An arginine projects from a strand of the target, a 2'-5' RNA ligase from Actinomycetes, at a site otherwise made of helices and loops. The binder is a nanobody, numbered sequentially along its chain. All structures and outcomes here are model predictions, plausible but unverified by experiment.

Target: MTMTRTRERGELEGQVMLLLWENEGTLSARELQALFSEPVPAYTTLMTALTRLEKKGRVVRSGPSPRKLRFAATRSDDQHAGDSMRTALDKAGDRQAALLSFAGNLSSDDVALLRKAFGEESAPSHP

Starting nanobody: DVQLQASGGGSVQAGGSLRLSCVASQNISDTNILGWYRQVPGSQRERVALIFRRLTEYAGSVEGRFTISRDNAKNSIYLQMNNLKPEDSAVYYCRAVDDNDYWGQGTQVTVSS

Folding the sequences together gives this model.
């Protein structure tokens, strides 16, 4: 069983999205290229993929000039809210007190959602 | 433009150690990606070690034997290579990546049996 082909178009776009999702903030095309494992896409191939993803609304570009373009995955409102909550928790001086205060203000619907989310798993460990 | 100058290569017997250095012409404190790559004649350049922000990654063939590091005060990138094997013989290139992609000129490492 031999696989001898180069990457399919959708496969490259998927790998770009994974790198952007896994890495907070923005990345340049050169940074993205450097983060690929083999086979590493050519710069122009990567730029074509980024342009296609941008047209699909999956990627946003930013930067002060054409020579300093940076890219990020488009964030949903729900994803942005989740990131903000994690950031607030990470900045708390007393993480347990912050969690208890947050939990004390949850609606019954929100509690039900959290119980469903945790009902099948152990509490996560943290670094 | 950032200029990178690699040094520290040489000849060593198997089991030995070398430390590669790469000096940048500009401040590298804000550079997201720093790395070491190697190339054997007739083959493609391969990634050996990478610093991305606070994370380090290594090729499986060198993990546990090589250590990449940076010293921002000296604008330098290092590769400590321990327990060297003949298959580690190659030209080693340092790399810095931000909006642009910069490579050093390479330094030869030769490991003899």
């Amino acid at each position: 069983m031999t696989m001898t082909r180069t990457r399919e178009r959708g496969e490259l776009e998927g790998q770009v999205m994974l790198l952007l999702w896994e890495n907070e903030g923005t990345l340049s095309a050169r940074e993205l290229q450097a983060l690929f494992s083999e086979p590493v896409p050519a710069y122009t191939t990567l730029m074509t993929a980024l342009t296609r993803l941008e047209k699909k609304g999956r990627v946003v570009r930013s930067g002060p000039s054409p020579r300093k373009l940076r890219f990020a995955a488009t964030r949903s409102d729900d994803q942005h809210a989740g990131d903000s909550m994690r950031t607030a928790l990470d900045k708390a001086g007393d993480r347990q007190a912050a969690l208890l205060s947050f939990a004390g203000n949850l609606s019954s619907d929100d509690v039900a959602l959290l119980r469903k989310a945790f009902g099948e798993e152990s509490a996560p460990s943290h670094p | 433009d950032v200029q990178l100058q690699a040094s520290g290569g040489g000849s060593v017997q198997a089991g030995g150690s070398l430390r590669l250095s790469c000096v940048a012409s500009q401040n590298i404190s804000d550079t997201n990606i720093l790395g070491w790559y190697r190339q054997v004649p007739g083959s493609q350049r391969e990634r050996v070690a990478l610093i991305f922000r606070r994370l380090t990654e290594y090729a499986g063939s060198v993990e546990g034997r090589f250590t990449i590091s940076r010293d921002n005060a000296k604008n330098s990138i290092y590769l400590q290579m321990n327990n060297l094997k003949p298959e580690d013989s190659a030209v080693y290139y340092c790399r810095a990546v931000d909006d642009n992609d910069y490579w050093g000129q390479g330094t030869q490492v030769t490991v003899s049996s």

That arginine, the target's Arg70, starts out salt-bridged to the binder's Asp99 in CDR3. The binder's Ile33 in CDR1 and Phe52 in CDR2 both rest against target Leu35.

The first mutant puts phenylalanine in place of Leu50 (CDR2) and tyrosine in place of Asp98 (CDR3), and predicted binding is far weaker. Leu50 only grazes target Leu35, while the backbone of Asp98 hydrogen-bonds to target Ser28. The mutant has no reliable modelled pose, so neither ring can be singled out.

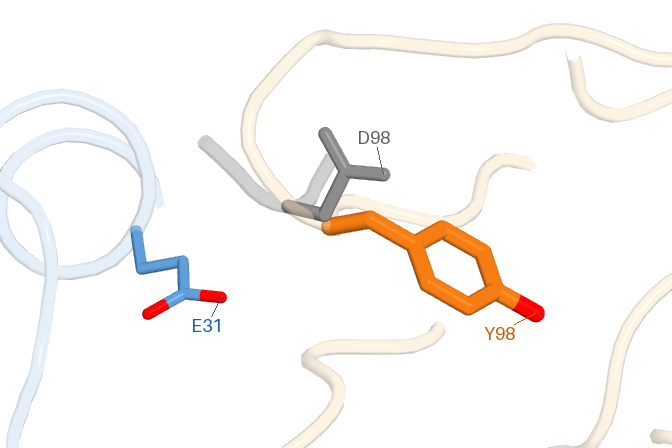
Tyrosine in place of Asp98 near target Glu31, with the old side chain gray, the new one orange and target residues blue. Throughout, dashed lines are the polar contacts of just the one model drawn; the text goes by what most predictions agree on, which may be fewer bonds.

With tyrosine in place of Ile33 and isoleucine in place of Phe52, computed binding drops sharply. Ile33 lies against target Glu31, Ala34 and Leu35, and Phe52 against target Asn23, Leu27 and Leu35. Redistributing their bulk may spoil the fit, though no dependable pose shows how.

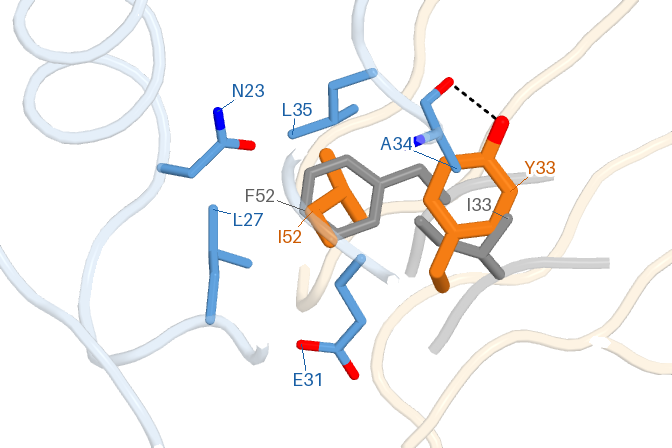
Tyrosine in place of Ile33 and isoleucine in place of Phe52, with target Asn23, Leu27, Glu31, Ala34 and Leu35.

Tyrosine in place of Arg95 (CDR3), with glutamate in place of Asp98, gives much lower predicted affinity. Arg95 originally just brushes target Ala34. Glutamate preserves the charge at 98, yet the model cannot place this mutant with confidence.

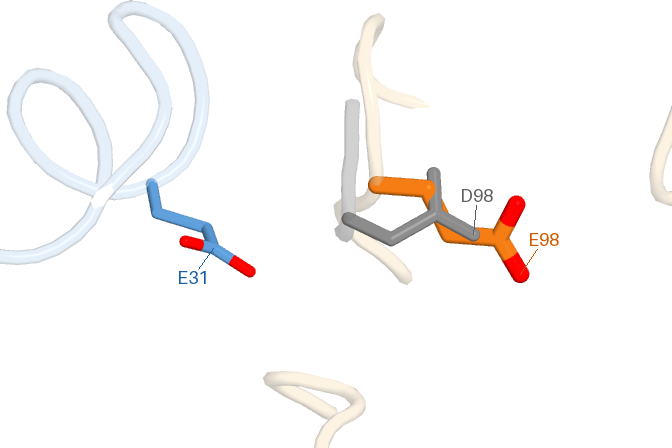
Glutamate in place of Asp98, overlaid on the earlier pose, with target Glu31.

Histidine in place of Arg53 (CDR2), again with glutamate in place of Asp98, is predicted to weaken binding greatly. Arg53 donates a hydrogen bond to the backbone of target Glu24, which a shorter histidine might not reach. The pose is again uncertain.

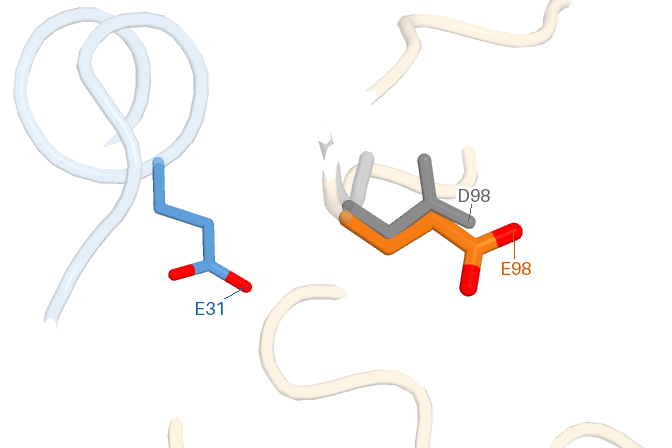
Glutamate in place of Asp98, beside target Glu31.

Asparagine in place of Phe52 and lysine in place of Glu57, both in CDR2, leave predicted affinity about the same. Asn52 trades the ring's packing for a hydrogen bond to target Asn23, which may compensate. Lys57 skims target Leu19 and Leu35, where Glu57 has no lasting contact. The starting design remains the running best.

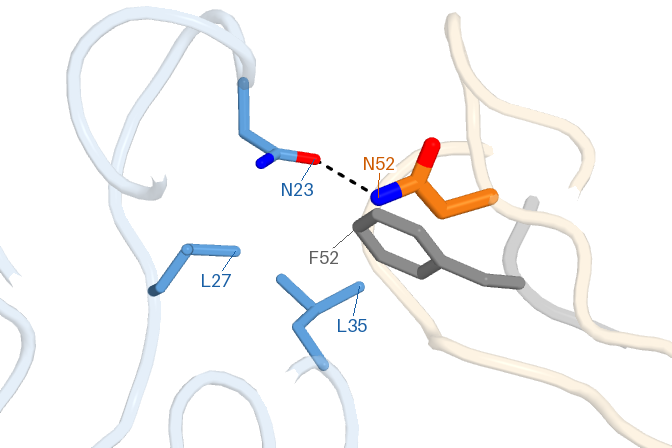
Asparagine in place of Phe52, with target Asn23, Leu27 and Leu35.

For valine in place of Arg53 plus glutamate in place of Asp98, computed binding goes far down. Valine's side chain cannot hydrogen-bond to target Glu24, and no convincing pose emerges. Every mutant so far that replaces Asp98 fares this way. Perhaps the short aspartate shapes the loop and positions its backbone, although it is never changed alone.

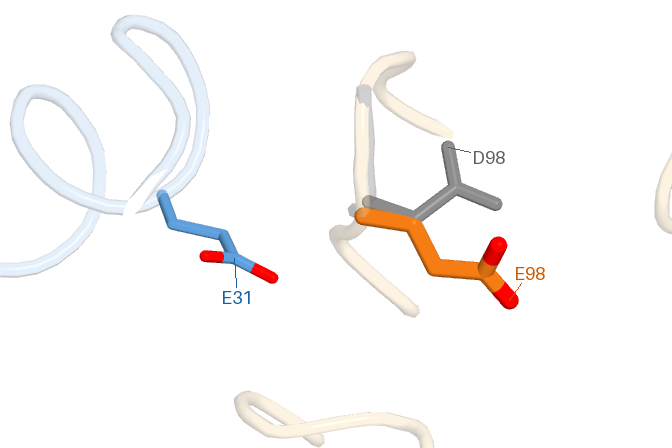
Glutamate in place of Asp98, shown with target Glu31.

Tyrosine in place of Asp99 and aspartate in place of Asn100, both in CDR3, are predicted to strengthen binding. Asp99 packs against target Lys68 and pairs with Arg70. Tyr99 gives up the salt bridge but spreads over target Lys68, Leu69 and Arg70, hydrogen-bonding to the last. Long basic side chains offer hydrocarbon surface that a ring can cover, which may explain the gain. Residue 100 only grazes target Arg30, before and after. This mutant becomes the running best.

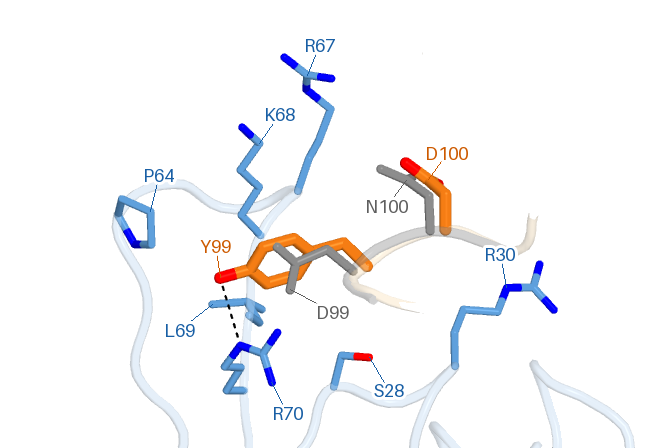
Tyrosine in place of Asp99 and aspartate in place of Asn100, with target Arg30, Lys68, Leu69 and Arg70.

Predicted affinity is lower with proline in place of Ile33 and lysine in place of Asp100. Pro33 keeps isoleucine's contacts, but the neighboring binder residue Asn32 loses its hydrogen bond and packing with target Glu31. Proline may distort CDR1, and Lys100 brings a positive charge to the fringe of target Arg30. Either could be costly.

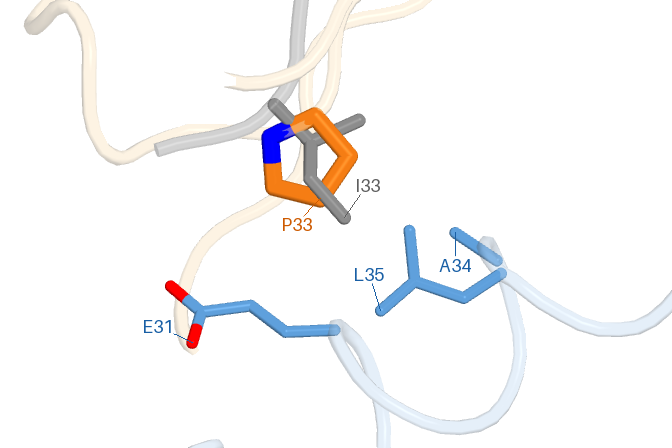
Proline in place of Ile33, with target Glu31, Ala34 and Leu35.

Histidine in place of Phe52 and threonine in place of Val97 (CDR3) make predicted binding weaker. His52 hydrogen-bonds to target Asn23 and still meets Leu35, but leaves Leu27. Thr97 sits against target Arg30 and Glu31 as valine does, with a more polar surface. Since Asn52 also gives up that leucine without an overall loss, the contacts do not settle the cause.

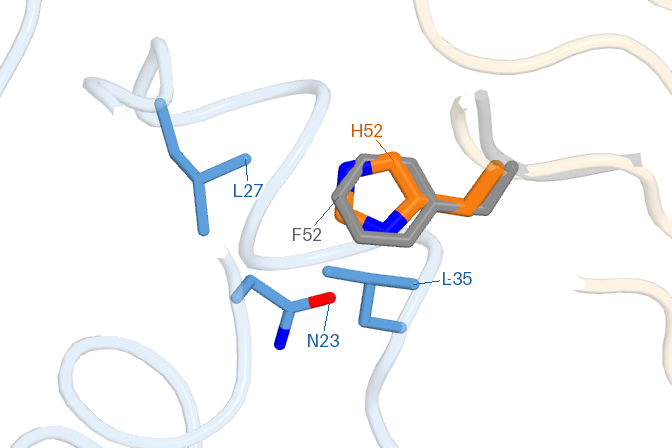
Histidine in place of Phe52, with target Asn23, Leu27 and Leu35.

With arginine in place of Asn32 and asparagine in place of Arg53, computed binding is essentially unchanged. Where Asn32 hydrogen-bonds to target Glu31, Arg32 forms a salt bridge and also bonds to the backbone of target Thr26, but it approaches the like-charged Arg70. Asn53 loses arginine's bonds to the target backbone at Glu24 and Thr26. Gains and losses may cancel, and neither substitution is kept.

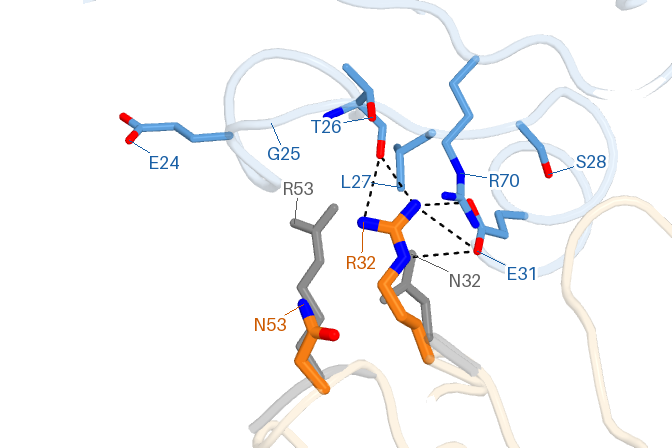
Arginine in place of Asn32 and asparagine in place of Arg53, with target Glu24, Thr26, Glu31 and Arg70.

Aspartate in place of Asn32, with glutamate in place of Tyr99, makes predicted affinity much lower. Asp32 loses the hydrogen bond to target Glu31 and hardly meets it, as might be expected of two acids. Glu99 salt-bridges to target Arg70 and contacts Ser28 and Lys68, but no longer covers Leu69.

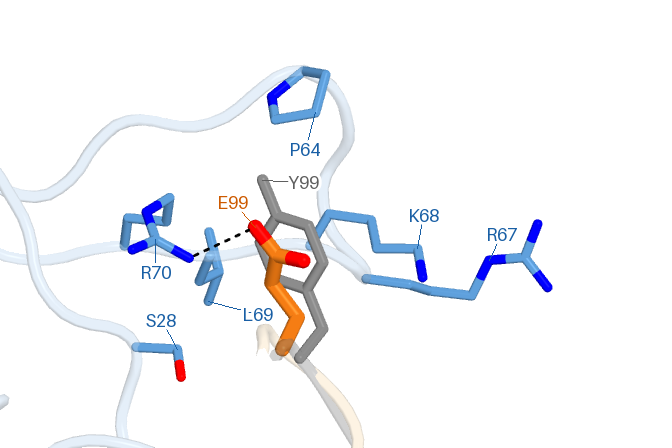
Glutamate in place of Tyr99, with target Ser28, Lys68, Leu69 and Arg70.

With alanine in place of Ile33 and arginine in place of Leu55 (CDR2), computed binding goes up. Ala33 surrenders isoleucine's packing, while Arg55 reaches target Asn23 with a hydrogen bond, from a position previously without steady contact. Elsewhere, the binder's Tyr99 loses its hydrogen bond to target Arg70, and the binder's Arg53 comes close to that same positive charge. The new bond may outweigh these costs, or alanine may let the loops settle differently. Both substitutions join the running best.

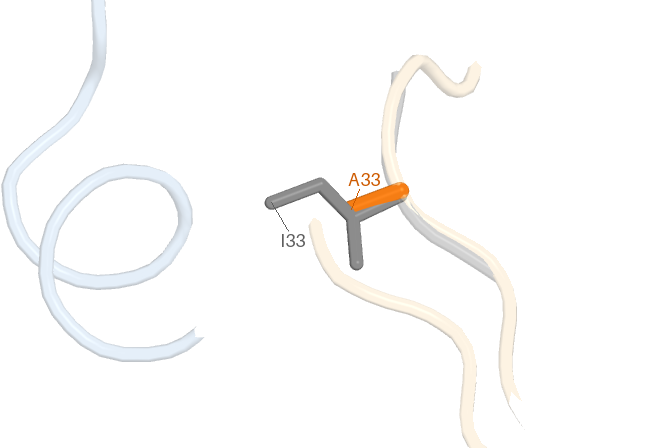
Alanine in place of Ile33, with the old binder overlaid on the new pose and no target residue near enough to draw.

Serine in place of Phe52 and glutamine in place of Tyr99 give far weaker predicted binding. Little Ser52 scarcely reaches target Asn23 and Leu35. Gln99 bonds to the backbone of target Lys68 and Leu69, but of tyrosine's packing partners, which now include Ser28, it keeps only Lys68. The binder's Arg53 and Arg55 also lose their bonds to target Thr26 and Asn23, respectively. Fresh packing by the binder's Asn32 and Leu50 apparently cannot make up for this.

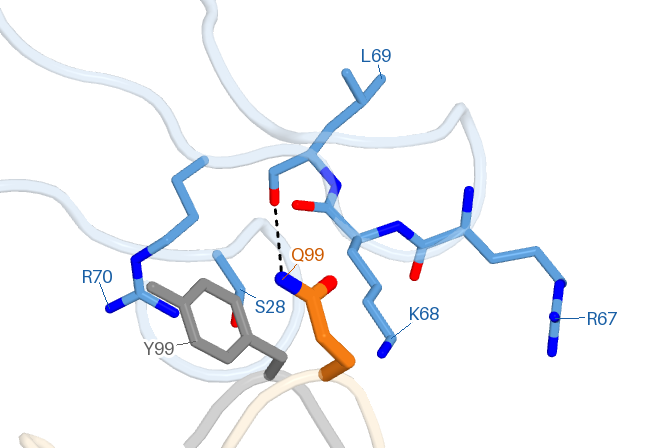
Glutamine in place of Tyr99, with target Ser28, Lys68, Leu69 and Arg70.

Computed binding goes down with glycine in place of Arg54 (CDR2) and tryptophan in place of Tyr99. Trp99 lies against target Lys68 and bonds to its backbone, but abandons Ser28, Leu69 and Arg70, suggesting that the larger ring fits less well. Residue 54 has no steady contact in either form, though glycine could loosen its loop.

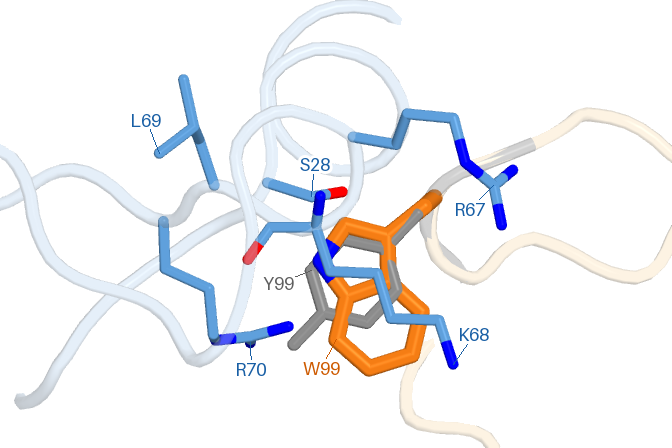
Tryptophan in place of Tyr99, with target Ser28, Lys68, Leu69 and Arg70.

Predicted binding is stronger with glutamine in place of Glu57 and glutamate in place of Asp101 (CDR3). Asp101 only skims target Arg30, whereas Glu101, one methylene longer, packs against it and forms a salt bridge. That reach plausibly drives the gain, even though the binder's Arg95 now sits near the same arginine. Gln57 merely brushes target Leu35. This mutant is the new running best.

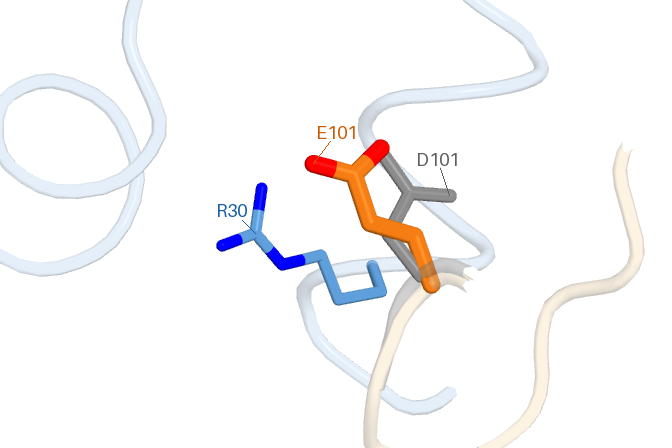
Glutamate in place of Asp101, with target Arg30.

Leucine in place of Phe52, with aspartate in place of Tyr99, is predicted to weaken binding sharply. Leu52 keeps target Leu27 and Leu35 but misses Asn23 and Glu31, which phenylalanine reaches in the running best. Asp99 restores the salt bridge to target Arg70 while packing against Lys68 alone. The binder's Arg55 shifts from target Asn23 to the backbone of Glu22, and its Glu101 stops packing against target Arg30. Charge pairing seems a poor replacement for the rings' coverage.

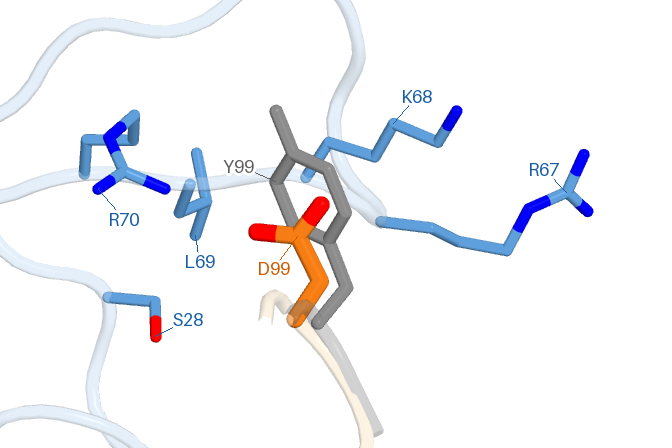
Aspartate in place of Tyr99, with the old binder overlaid on the new pose, beside target Ser28, Lys68, Leu69 and Arg70.

The best design overall carries Ala33, Arg55, Gln57, Tyr99, Asp100 and Glu101. Its predicted binding is far stronger than the starting design's, and its modelled interface has moderate confidence.

Final nanobody: DVQLQASGGGSVQAGGSLRLSCVASQNISDTNALGWYRQVPGSQRERVALIFRRRTQYAGSVEGRFTISRDNAKNSIYLQMNNLKPEDSAVYYCRAVDYDEYWGQGTQVTVSS

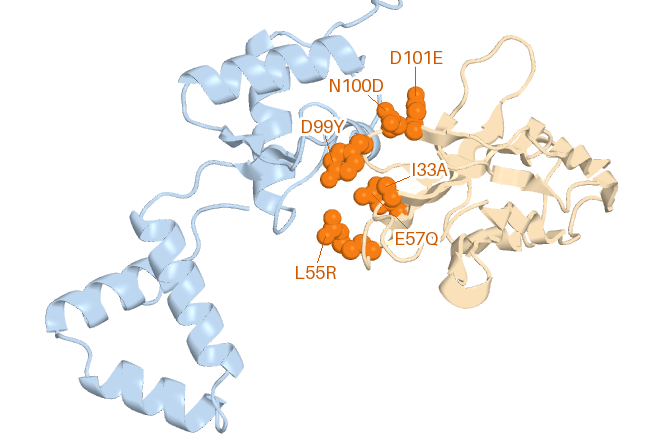
The final complex, with the target pale blue, the binder pale orange and side chains that differ from the start as orange spheres.

For this target, the predictions favor tyrosine at binder position 99, spanning target Ser28, Lys68, Leu69 and Arg70, and an acid at 101 long enough to reach target Arg30. They favor keeping Asp98, with Val97 packed beside it. Phenylalanine suits 52, over target Leu27 and Leu35, although asparagine is tolerated alongside Lys57. Around these, hydrogen-bond donors serve well: the binder's Asn32 to target Glu31, Arg55 to target Asn23, and Arg53 and framework Arg47 to the target backbone. Position 33 can be small.

The predictions disfavor replacing Asp98, an acid at 32, tyrosine or proline at 33, serine or aliphatic side chains at 52, and acids, glutamine or tryptophan at 99. Because every substitution comes with a partner, each preference remains an inference from pairs.